# Designing a minibinder against an OmpA family protein

The target, an OmpA family protein from Gammaproteobacteria (possibly a single domain of it): MRNALYLIGLLAILMLGGCQSTPPAGLTPEQVAMLKAQGFVWTEEGWEFGLQGKVLFETDSEQLSSDSQQLITRITRALTSVGIDDIILEGHTDDQGRPAYNEQLSQRRAQTVADAMIGNGMPEHAIQIRAMGQRKPIASNETATGRSENRRVVIIVGAP

The starting design, a minibinder of 83 residues: MKLSKSVRMYLKEKGIKSAKLIDVSKFEIPGVPGEVKSYENENGEEIAEVTFYIKGIKSKFVMAEEYLPEFLENFEEEMKKKQ

Backbone model:
């Protein structure tokens, strides 16, 4: 009796496994529902969740704030709970400083978030970092407010 | 020739439709394995895609080839300071 249940469950798992090989945006309805519940927004780049630098880090530090640590813990556990194992962390800067330096800075910021996600159970192989430097502003670099918005880390799931 | 997502995004930001791979070089900054893929776009401009693995995590950078020497020098210096 118990062996027959395992055989039925194995066949169902194999059929669901085929769905896991579906092309870009091959996320299950459960995974999509979780992303929406966490506040991810669908864009042409995939499901995105932005972490602004002024909220993400302690003042004048690359250490995560207490609030950001709690947020990253919740997001990481939600992602792993539904089997999401392919995410991109995209680092961004404003336009202050040299472009080559800002590429490196954007990587360091994303790495800090990655390290926190790994500490909360995300496997290393599930994370890729894209260091964008200053190349993709979402606000004007002519204002302090706009520059603050550009200083961010974005979590991306289901990139096409 | 299949372009990575990072290269496709870079080309889209520049309003460029295509590029082709012209070189692949592997290197190692102390303890950090890396690779540079060089592309030439439809206008003859060269683009570098740099990939490093730090703590097993893949990091990708895309830039105009002319910035590559400064980037690698700064990156190597930063990695040495963290030791």
């Amino acid at each position: 009796m118990r062996n027959a249940l395992y055989l039925i469950g194995l066949l169902a798992i194999l059929m669901l496994g085929g769905c896991q090989s579906t092309p870009p945006a091959g996320l299950t309805p459960e995974q999509v529902a979780m992303l929406k519940a966490q506040g991810f927004v669908w864009t042409e780049e995939g499901w995105e969740f932005g972490l602004q630098g002024k909220v993400l880090f302690e003042t004048d530090s690359e250490q995560l704030s207490s609030d950001s640590q709690q947020l990253i813990t919740r997001i990481t556990r939600a992602l792993t709970s539904v089997g999401i194992d392919d995410i991109i962390l995209e680092g961004h800067t404003d336009d202050q400083g040299r472009p080559a330096y800002n590429e490196q800075l954007s990587q360091r910021r994303a790495q800090t978030v990655a390290d926190a996600m790994i500490g909360n159970g995300m496997p290393e192989h599930a994370i890729q970092i894209r260091a964008m430097g200053q190349r993709k502003p979402i606000a004007s670099n002519e204002t302090a407010t706009g520059r603050s918005e550009n200083r961010r880390v974005v979590i991306i799931v289901g990139a096409p | 020739m299949k372009l990575s997502k990072s290269v496709r995004m870079y080309l889209k930001e520049k309003g460029i439709k295509s590029a082709k791979l012209i070189d692949v070089s592997k290197f190692e900054i102390p303890g950090v394995p890396g690779e540079v893929k060089s592309y030439e776009n439809e206008n003859g401009e060269e683009i570098a895609e740099v990939t490093f693995y730090i703590k097993g995590i893949k990091s990708k950078f895309v830039m105009a080839e002319e910035y590559l020497p400064e980037f690698l020098e700064n990156f190597e210096e930063e990695m040495k300071k963290k030791q």

The site combines a target strand, running from Ile127 to Ala131, with a helical surface that includes Ala100, Glu103, Gln107, Asp115 and Ile118. Target loops add charged residues such as Glu45, Arg98 and Arg135.

In the starting design, the binder's fourth strand pairs with the target strand through backbone hydrogen bonds from Lys58 and Lys60. Binder Ile57 rests against target Ile118, Ile127 and Ile129, while binder Phe61 and Phe71 both meet target Glu103. Salt bridges join binder Lys5, Glu13, Lys55 and Glu70 to target Glu45, Arg135, Asp115 and Arg98, respectively.

Every structure and binding outcome here comes from computation rather than experiment. Each round makes its substitutions in the current lead, the best design so far, and is judged against it.

1. A quick check on S6D: is the prediction a gain, a loss or a wash? A large gain. Ser6, in the binder's first helix, only grazes target Arg130, whereas aspartate forms a salt bridge with it. Placing a negative charge beside this positive side chain is the likely source of the benefit. Elsewhere, binder Lys58 gains a hydrogen bond to target Gln128, and binder Tyr67 settles against target Pro99. The design with Asp6 becomes the current lead.

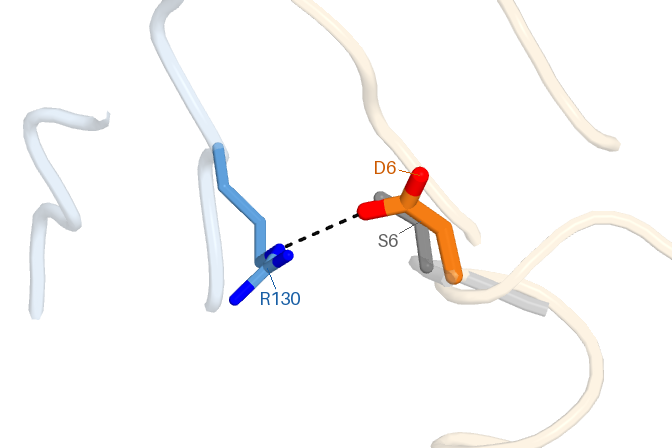
S6D is shown with target Arg130, with the old side chain in gray, the new one in orange and the target residue in blue. In every panel, a dashed line is a polar contact in that particular model; a bond that most other predictions lack is treated as absent in the text.

2. Could K5F with K58Y cost the binder some of its grip on the target? Yes, the predicted grip loosens greatly. In the first helix, Phe5 lies against target Glu45 and Arg130 but cannot replace the lysine's salt bridge to Glu45. In the fourth strand, Tyr58 keeps the backbone pairing but gives up the packing and hydrogen bond with target Gln128. Binder Ile57 also trades target Ile118 for Gln128. The lost polar contacts may explain the drop, though neither substitution can be singled out, and both are discarded.

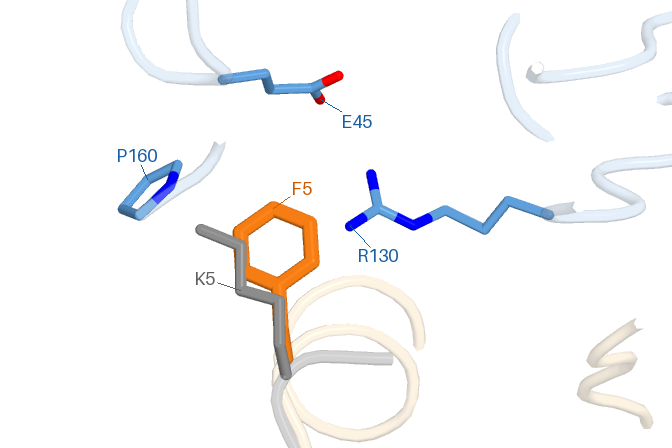
K5F is shown with target Glu45, Arg130 and Pro160.

3. Is D6S with K14Q deleterious to binding of the target? Yes, it is predicted to be deleterious. Restoring serine removes the salt bridge to target Arg130, and binder Lys58 loses its hold on target Gln128. Position 14, also in the first helix, has no lasting target contact as either lysine or glutamine. Read alongside round 1, this points to the loss of Asp6 as the probable cause. The lead keeps Asp6 and Lys14.

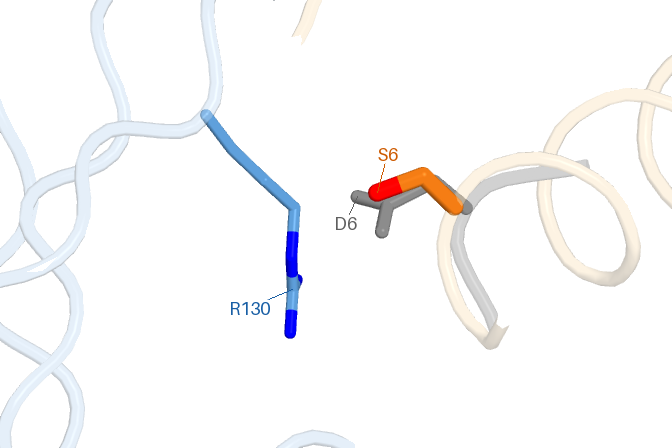
D6S is shown with target Arg130.

4. Does K60R come out as a gain, a loss or a wash? A loss in predicted binding. Either residue at this fourth-strand position makes the same backbone hydrogen bonds to target Ile129 and Ala131, and binder Phe52 even gains contact with target Gln107. The contacts do not explain the result, but it shows that preserving charge does not guarantee a harmless substitution. Arginine is not adopted.

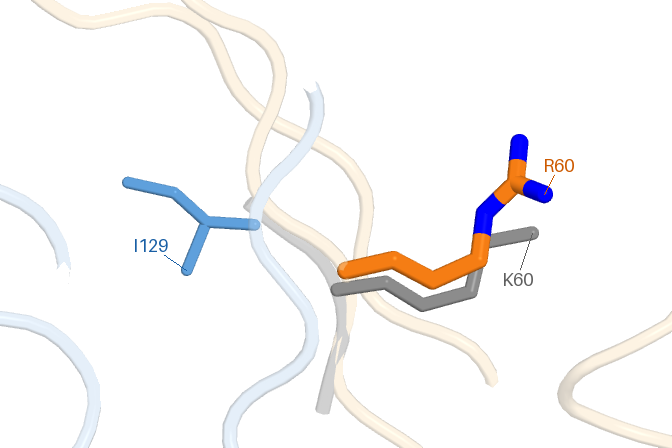
K60R is shown with target Ile129.

5. Could Y10D weaken the binder's hold? Yes, the modelled hold weakens. Tyr10, in the first helix, lies against target Arg135, while the shorter aspartate finds no stable partner. The salt bridge from binder Glu13 to Arg135 also disappears, as do the contacts of binder Lys58 with target Gln128. An acid might seem a natural match for arginine, but the broad aromatic ring appears to reach and support this one better. Tyr10 stays.

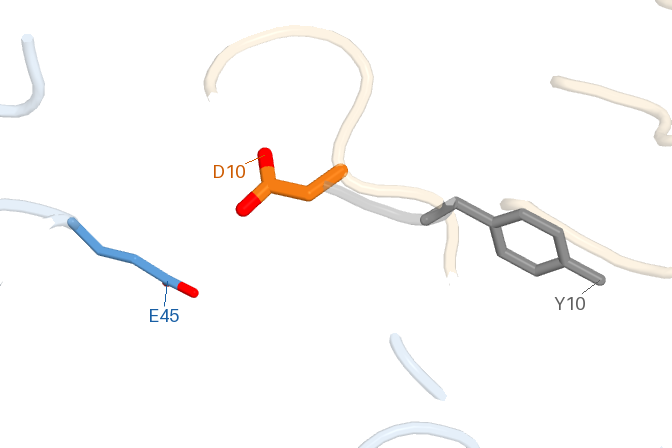
Y10D is shown with target Glu45, with the old binder laid onto the new pose.

6. Is S59T with K60I deleterious to binding? No, the pair is predicted to be advantageous. In the fourth strand, Thr59 stays against target Ile129 but drops the serine's contacts with target Gln107, and Ile60 preserves the backbone pairing. Binder Glu78 gains a hydrogen bond to target Gln104 and a salt bridge to Arg108, while binder Ile57 picks up target Gln128. The salt bridge from binder Lys5 to target Glu45 is lost, along with the hydrogen bond from binder Lys58 to Gln128. Threonine and isoleucine both branch at the beta carbon and tend to favor strands, so they may steady this segment, though their separate effects are unknown. Both join Asp6 in the current lead.

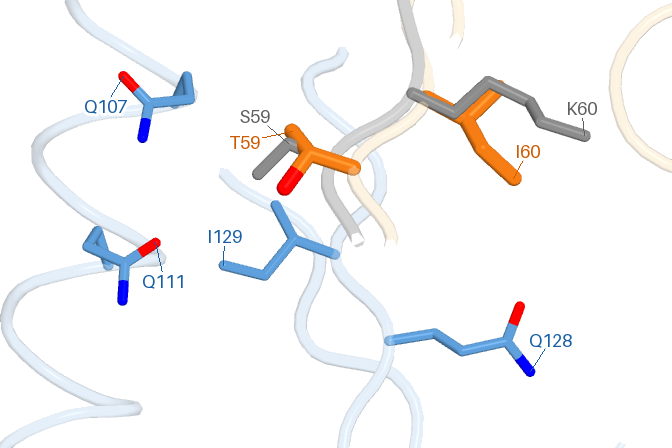
S59T and K60I are shown with target Gln107, Gln111, Gln128 and Ile129.

7. A quick check on F61K: gain, loss or wash? A large predicted loss. Phe61 extends from the fourth strand to target Glu103, Gln107 and Ala131, spanning helix and strand. With lysine, the binder cannot be placed reliably, so no new contacts can be described. A flexible, charged chain probably cannot fill the space as the ring does, even with a glutamate nearby. Phe61 is retained.

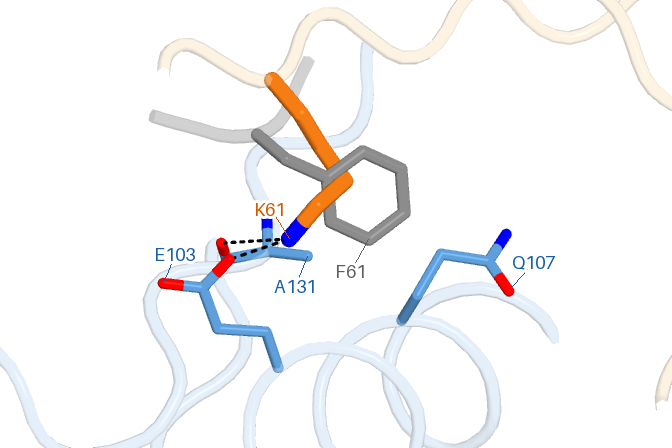
F61K is shown with target Glu103, Gln107 and Ala131.

8. Could P30A with E73Q cost the binder some grip? No, the predicted grip stays about as before. Position 30 lies in a binder loop and position 73 in the second helix, and neither engages the target steadily before or after the change. That probably explains the indifference, and the current lead stands.

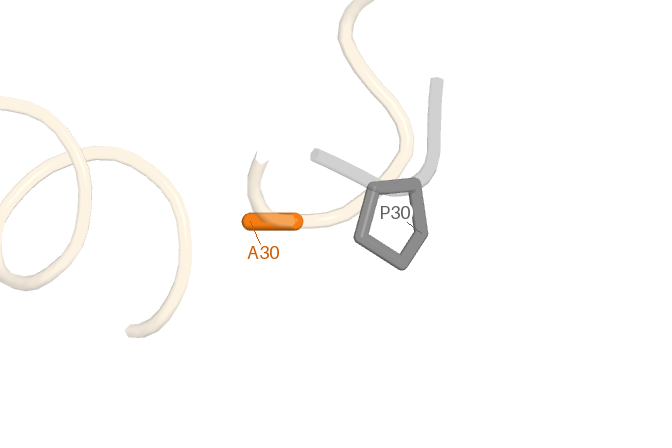
P30A is shown, with no target residue close enough to be drawn.

9. Is K58R with I60S deleterious to binding? Yes, severely so in the prediction. Both fourth-strand positions keep their backbone hydrogen bonds, and binder Val62 adds one to target Arg135, but Arg58 loses the lysine's packing against target Gln128. Serine may also support the strand less well than isoleucine. Either change could be responsible, and neither is carried forward.

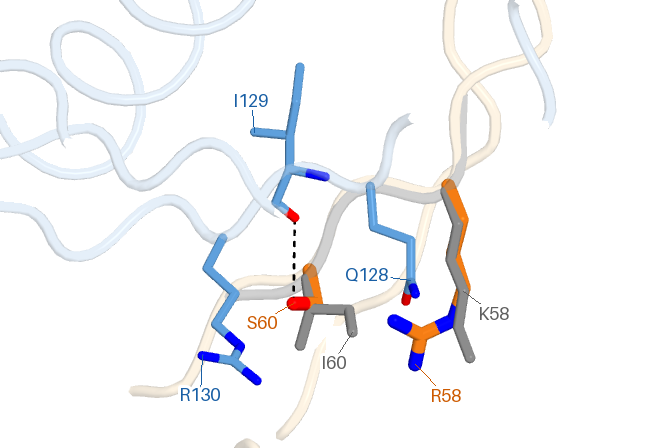
K58R and I60S are shown with target Gln128, Ile129 and Arg130.

10. Do I54V and Y67N add up to a gain, a loss or a wash? A loss in computed binding. Ile54, in the third strand, rests on target Gln107, whereas valine only brushes Gln107 and Gln111. Tyr67, in the second helix, lies against target Pro99, whereas asparagine hardly reaches Pro99 or Ala100. Smaller side chains thin the packing in both places, and this round alone cannot say which matters more. The lead is unchanged.

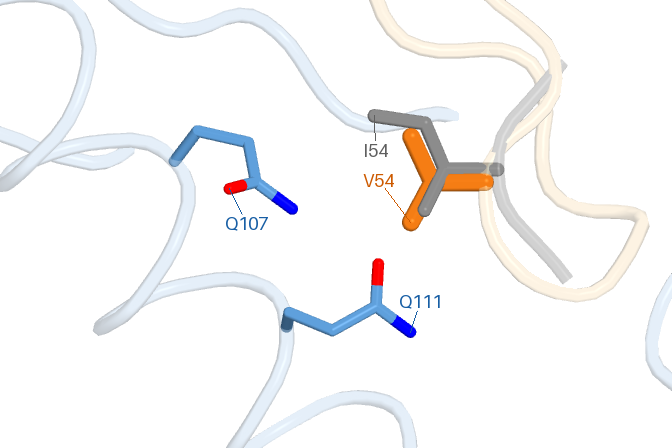
I54V is shown with target Gln107 and Gln111.

11. Could K37A loosen the binder's grip? No, the modelled grip is much the same. This second-strand position makes no persistent target contact as lysine or alanine, so its charge appears to contribute little to the interface. The substitution is not taken up.

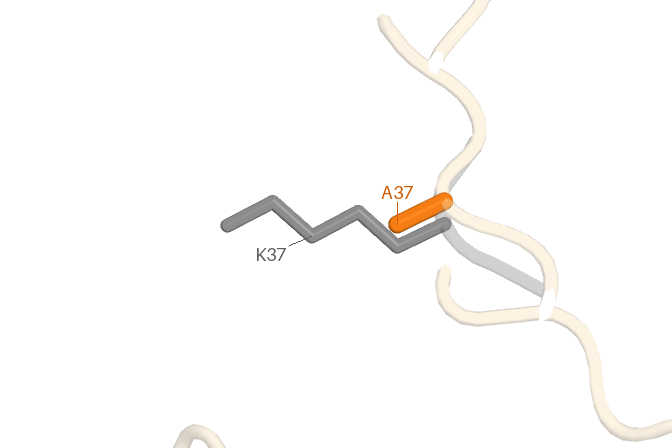
K37A is shown, with no target residue near enough to be drawn.

12. Is T59M deleterious to binding? Yes, it is predicted to be strongly deleterious. Methionine keeps the fourth strand's contact with target Ile129 and adds Gln107, but its neighbors lose out. Binder Ile54 leaves Gln107, binder Lys55 loses its salt bridge to target Asp115, and binder Ile57 parts from target Gln128. The longer side chain plausibly crowds a space that accommodates serine or threonine. Thr59 stays.

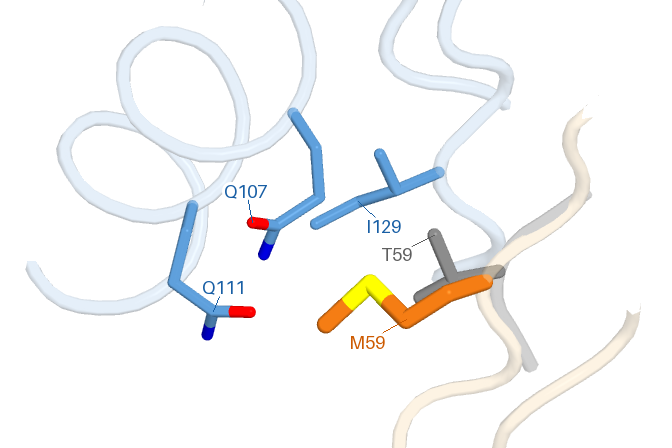
T59M is shown with target Gln107, Gln111 and Ile129.

13. A quick check on T51I with I54V: gain, loss or wash? A predicted wash. In the third strand, position 51 has no steady partner on the target either way, and Val54 again only skims target Gln107 and Gln111. Valine therefore seems tolerable, which suggests that Y67N drives the loss in round 10, unless T51I is compensating here. The current lead is kept.

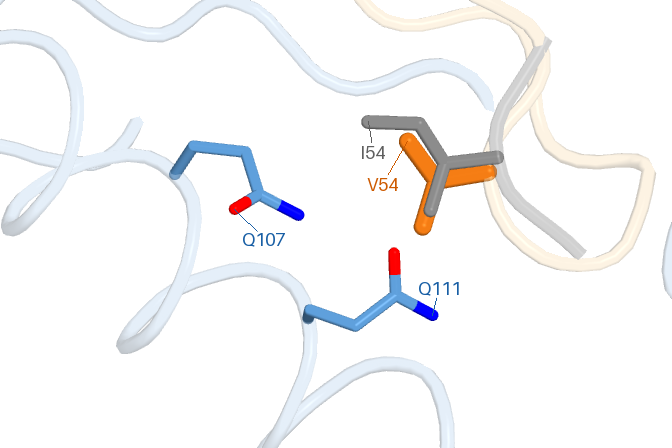
I54V is shown with target Gln107 and Gln111.

14. Could D6K cost the binder some of its grip? Yes, the predicted grip loosens sharply. Asp6 in the first helix both nestles against target Arg130 and forms a salt bridge with it, while the lysine variant yields no trustworthy arrangement of the complex. Repulsion between positive charges is the likely reason, consistent with neutral serine also faring worse than aspartate. Asp6 remains.

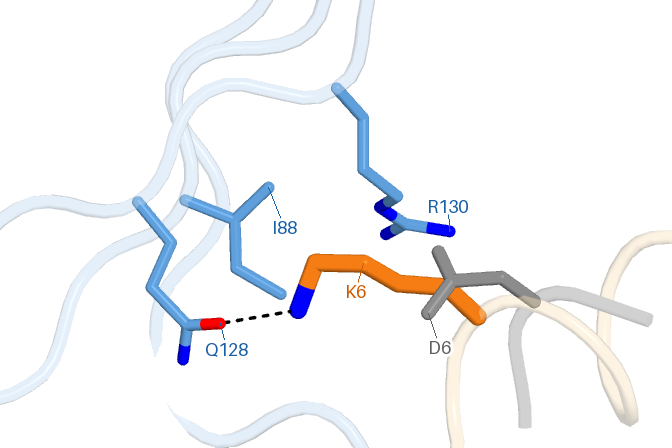
D6K is shown with target Ile88, Gln128 and Arg130.

15. Is K37A with E73Q deleterious to binding? No, it is predicted to be about neutral. Neither the second-strand position nor the second-helix position holds on to the target, whichever residue occupies it. This agrees with rounds 8 and 11, and the lead does not change.

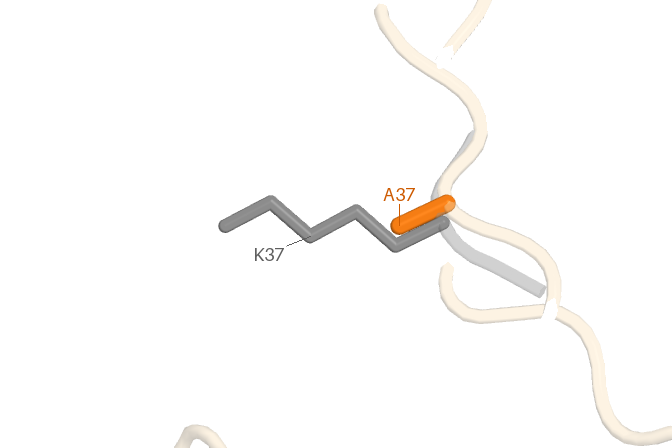
K37A is shown, with no target residue close enough to appear.

16. Is I54S a gain, a loss or a wash? A large loss in predicted binding. Serine in the third strand gives up the contact with target Gln107 and finds no replacement. Binder Ile57 also loses target Gln128, and binder Glu78 loses its hydrogen bond to target Gln104. Since valine can be tolerated with little direct contact, a branched, nonpolar side chain may matter here partly by supporting the binder's own structure. Ile54 is retained.

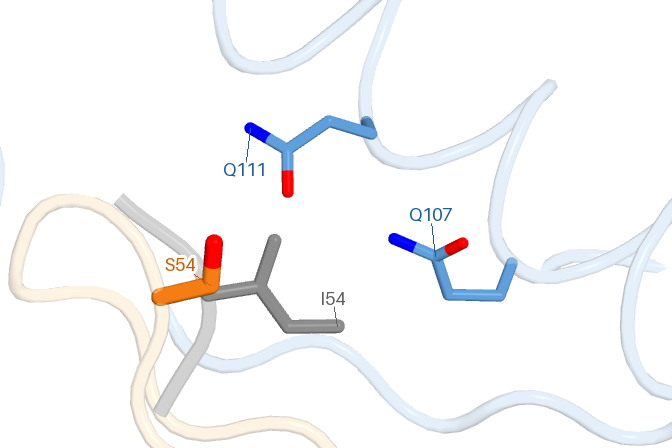
I54S is shown with target Gln107 and Gln111.

The best design overall comes from round 6 and carries S6D, S59T and K60I. It is predicted to bind far better than the starting design, and its interface is modelled with confidence.

Its sequence: MKLSKDVRMYLKEKGIKSAKLIDVSKFEIPGVPGEVKSYENENGEEIAEVTFYIKGIKTIFVMAEEYLPEFLENFEEEMKKKQ

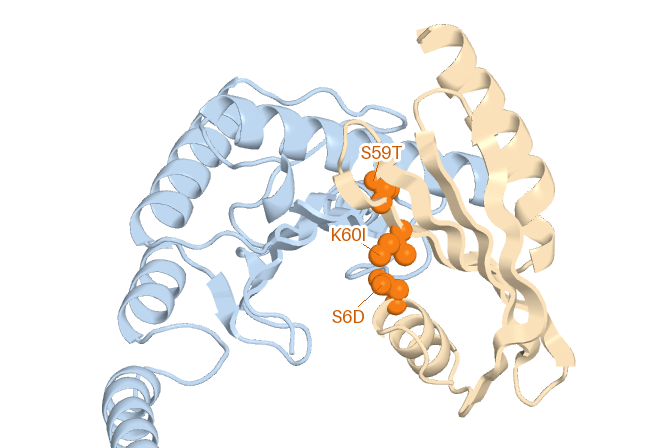
The whole final complex is shown with the target in pale blue, the binder in pale orange and the side chains changed by S6D, S59T and K60I as orange spheres.

The predictions favor a binder strand that pairs with target Ile129 and Ala131, with nonpolar Ile57 against the target's isoleucines and aromatic Phe61 between its helix and strand. Between these, they favor Lys58 beside target Gln128 and the combination of Thr59 and Ile60. Nearby, binder position 54 suits a branched, nonpolar residue.

Around that strand, the clearest preference is for an acid at binder position 6, facing target Arg130. Binder Tyr10 against target Arg135 is also favored, as is, less certainly, binder Tyr67 against target Pro99. In the final model, binder Lys12, Glu13, Lys55, Glu70 and Glu78 form salt bridges with target Glu44, Arg135, Asp115, Arg98 and Arg108, respectively, although no round substitutes them.

The predictions argue against lysine at binder position 6 or 61, aspartate at 10, serine at 54, a long side chain such as methionine at 59, and arginine at 60. Replacing Lys58 also looks risky, though it is only tried alongside other substitutions.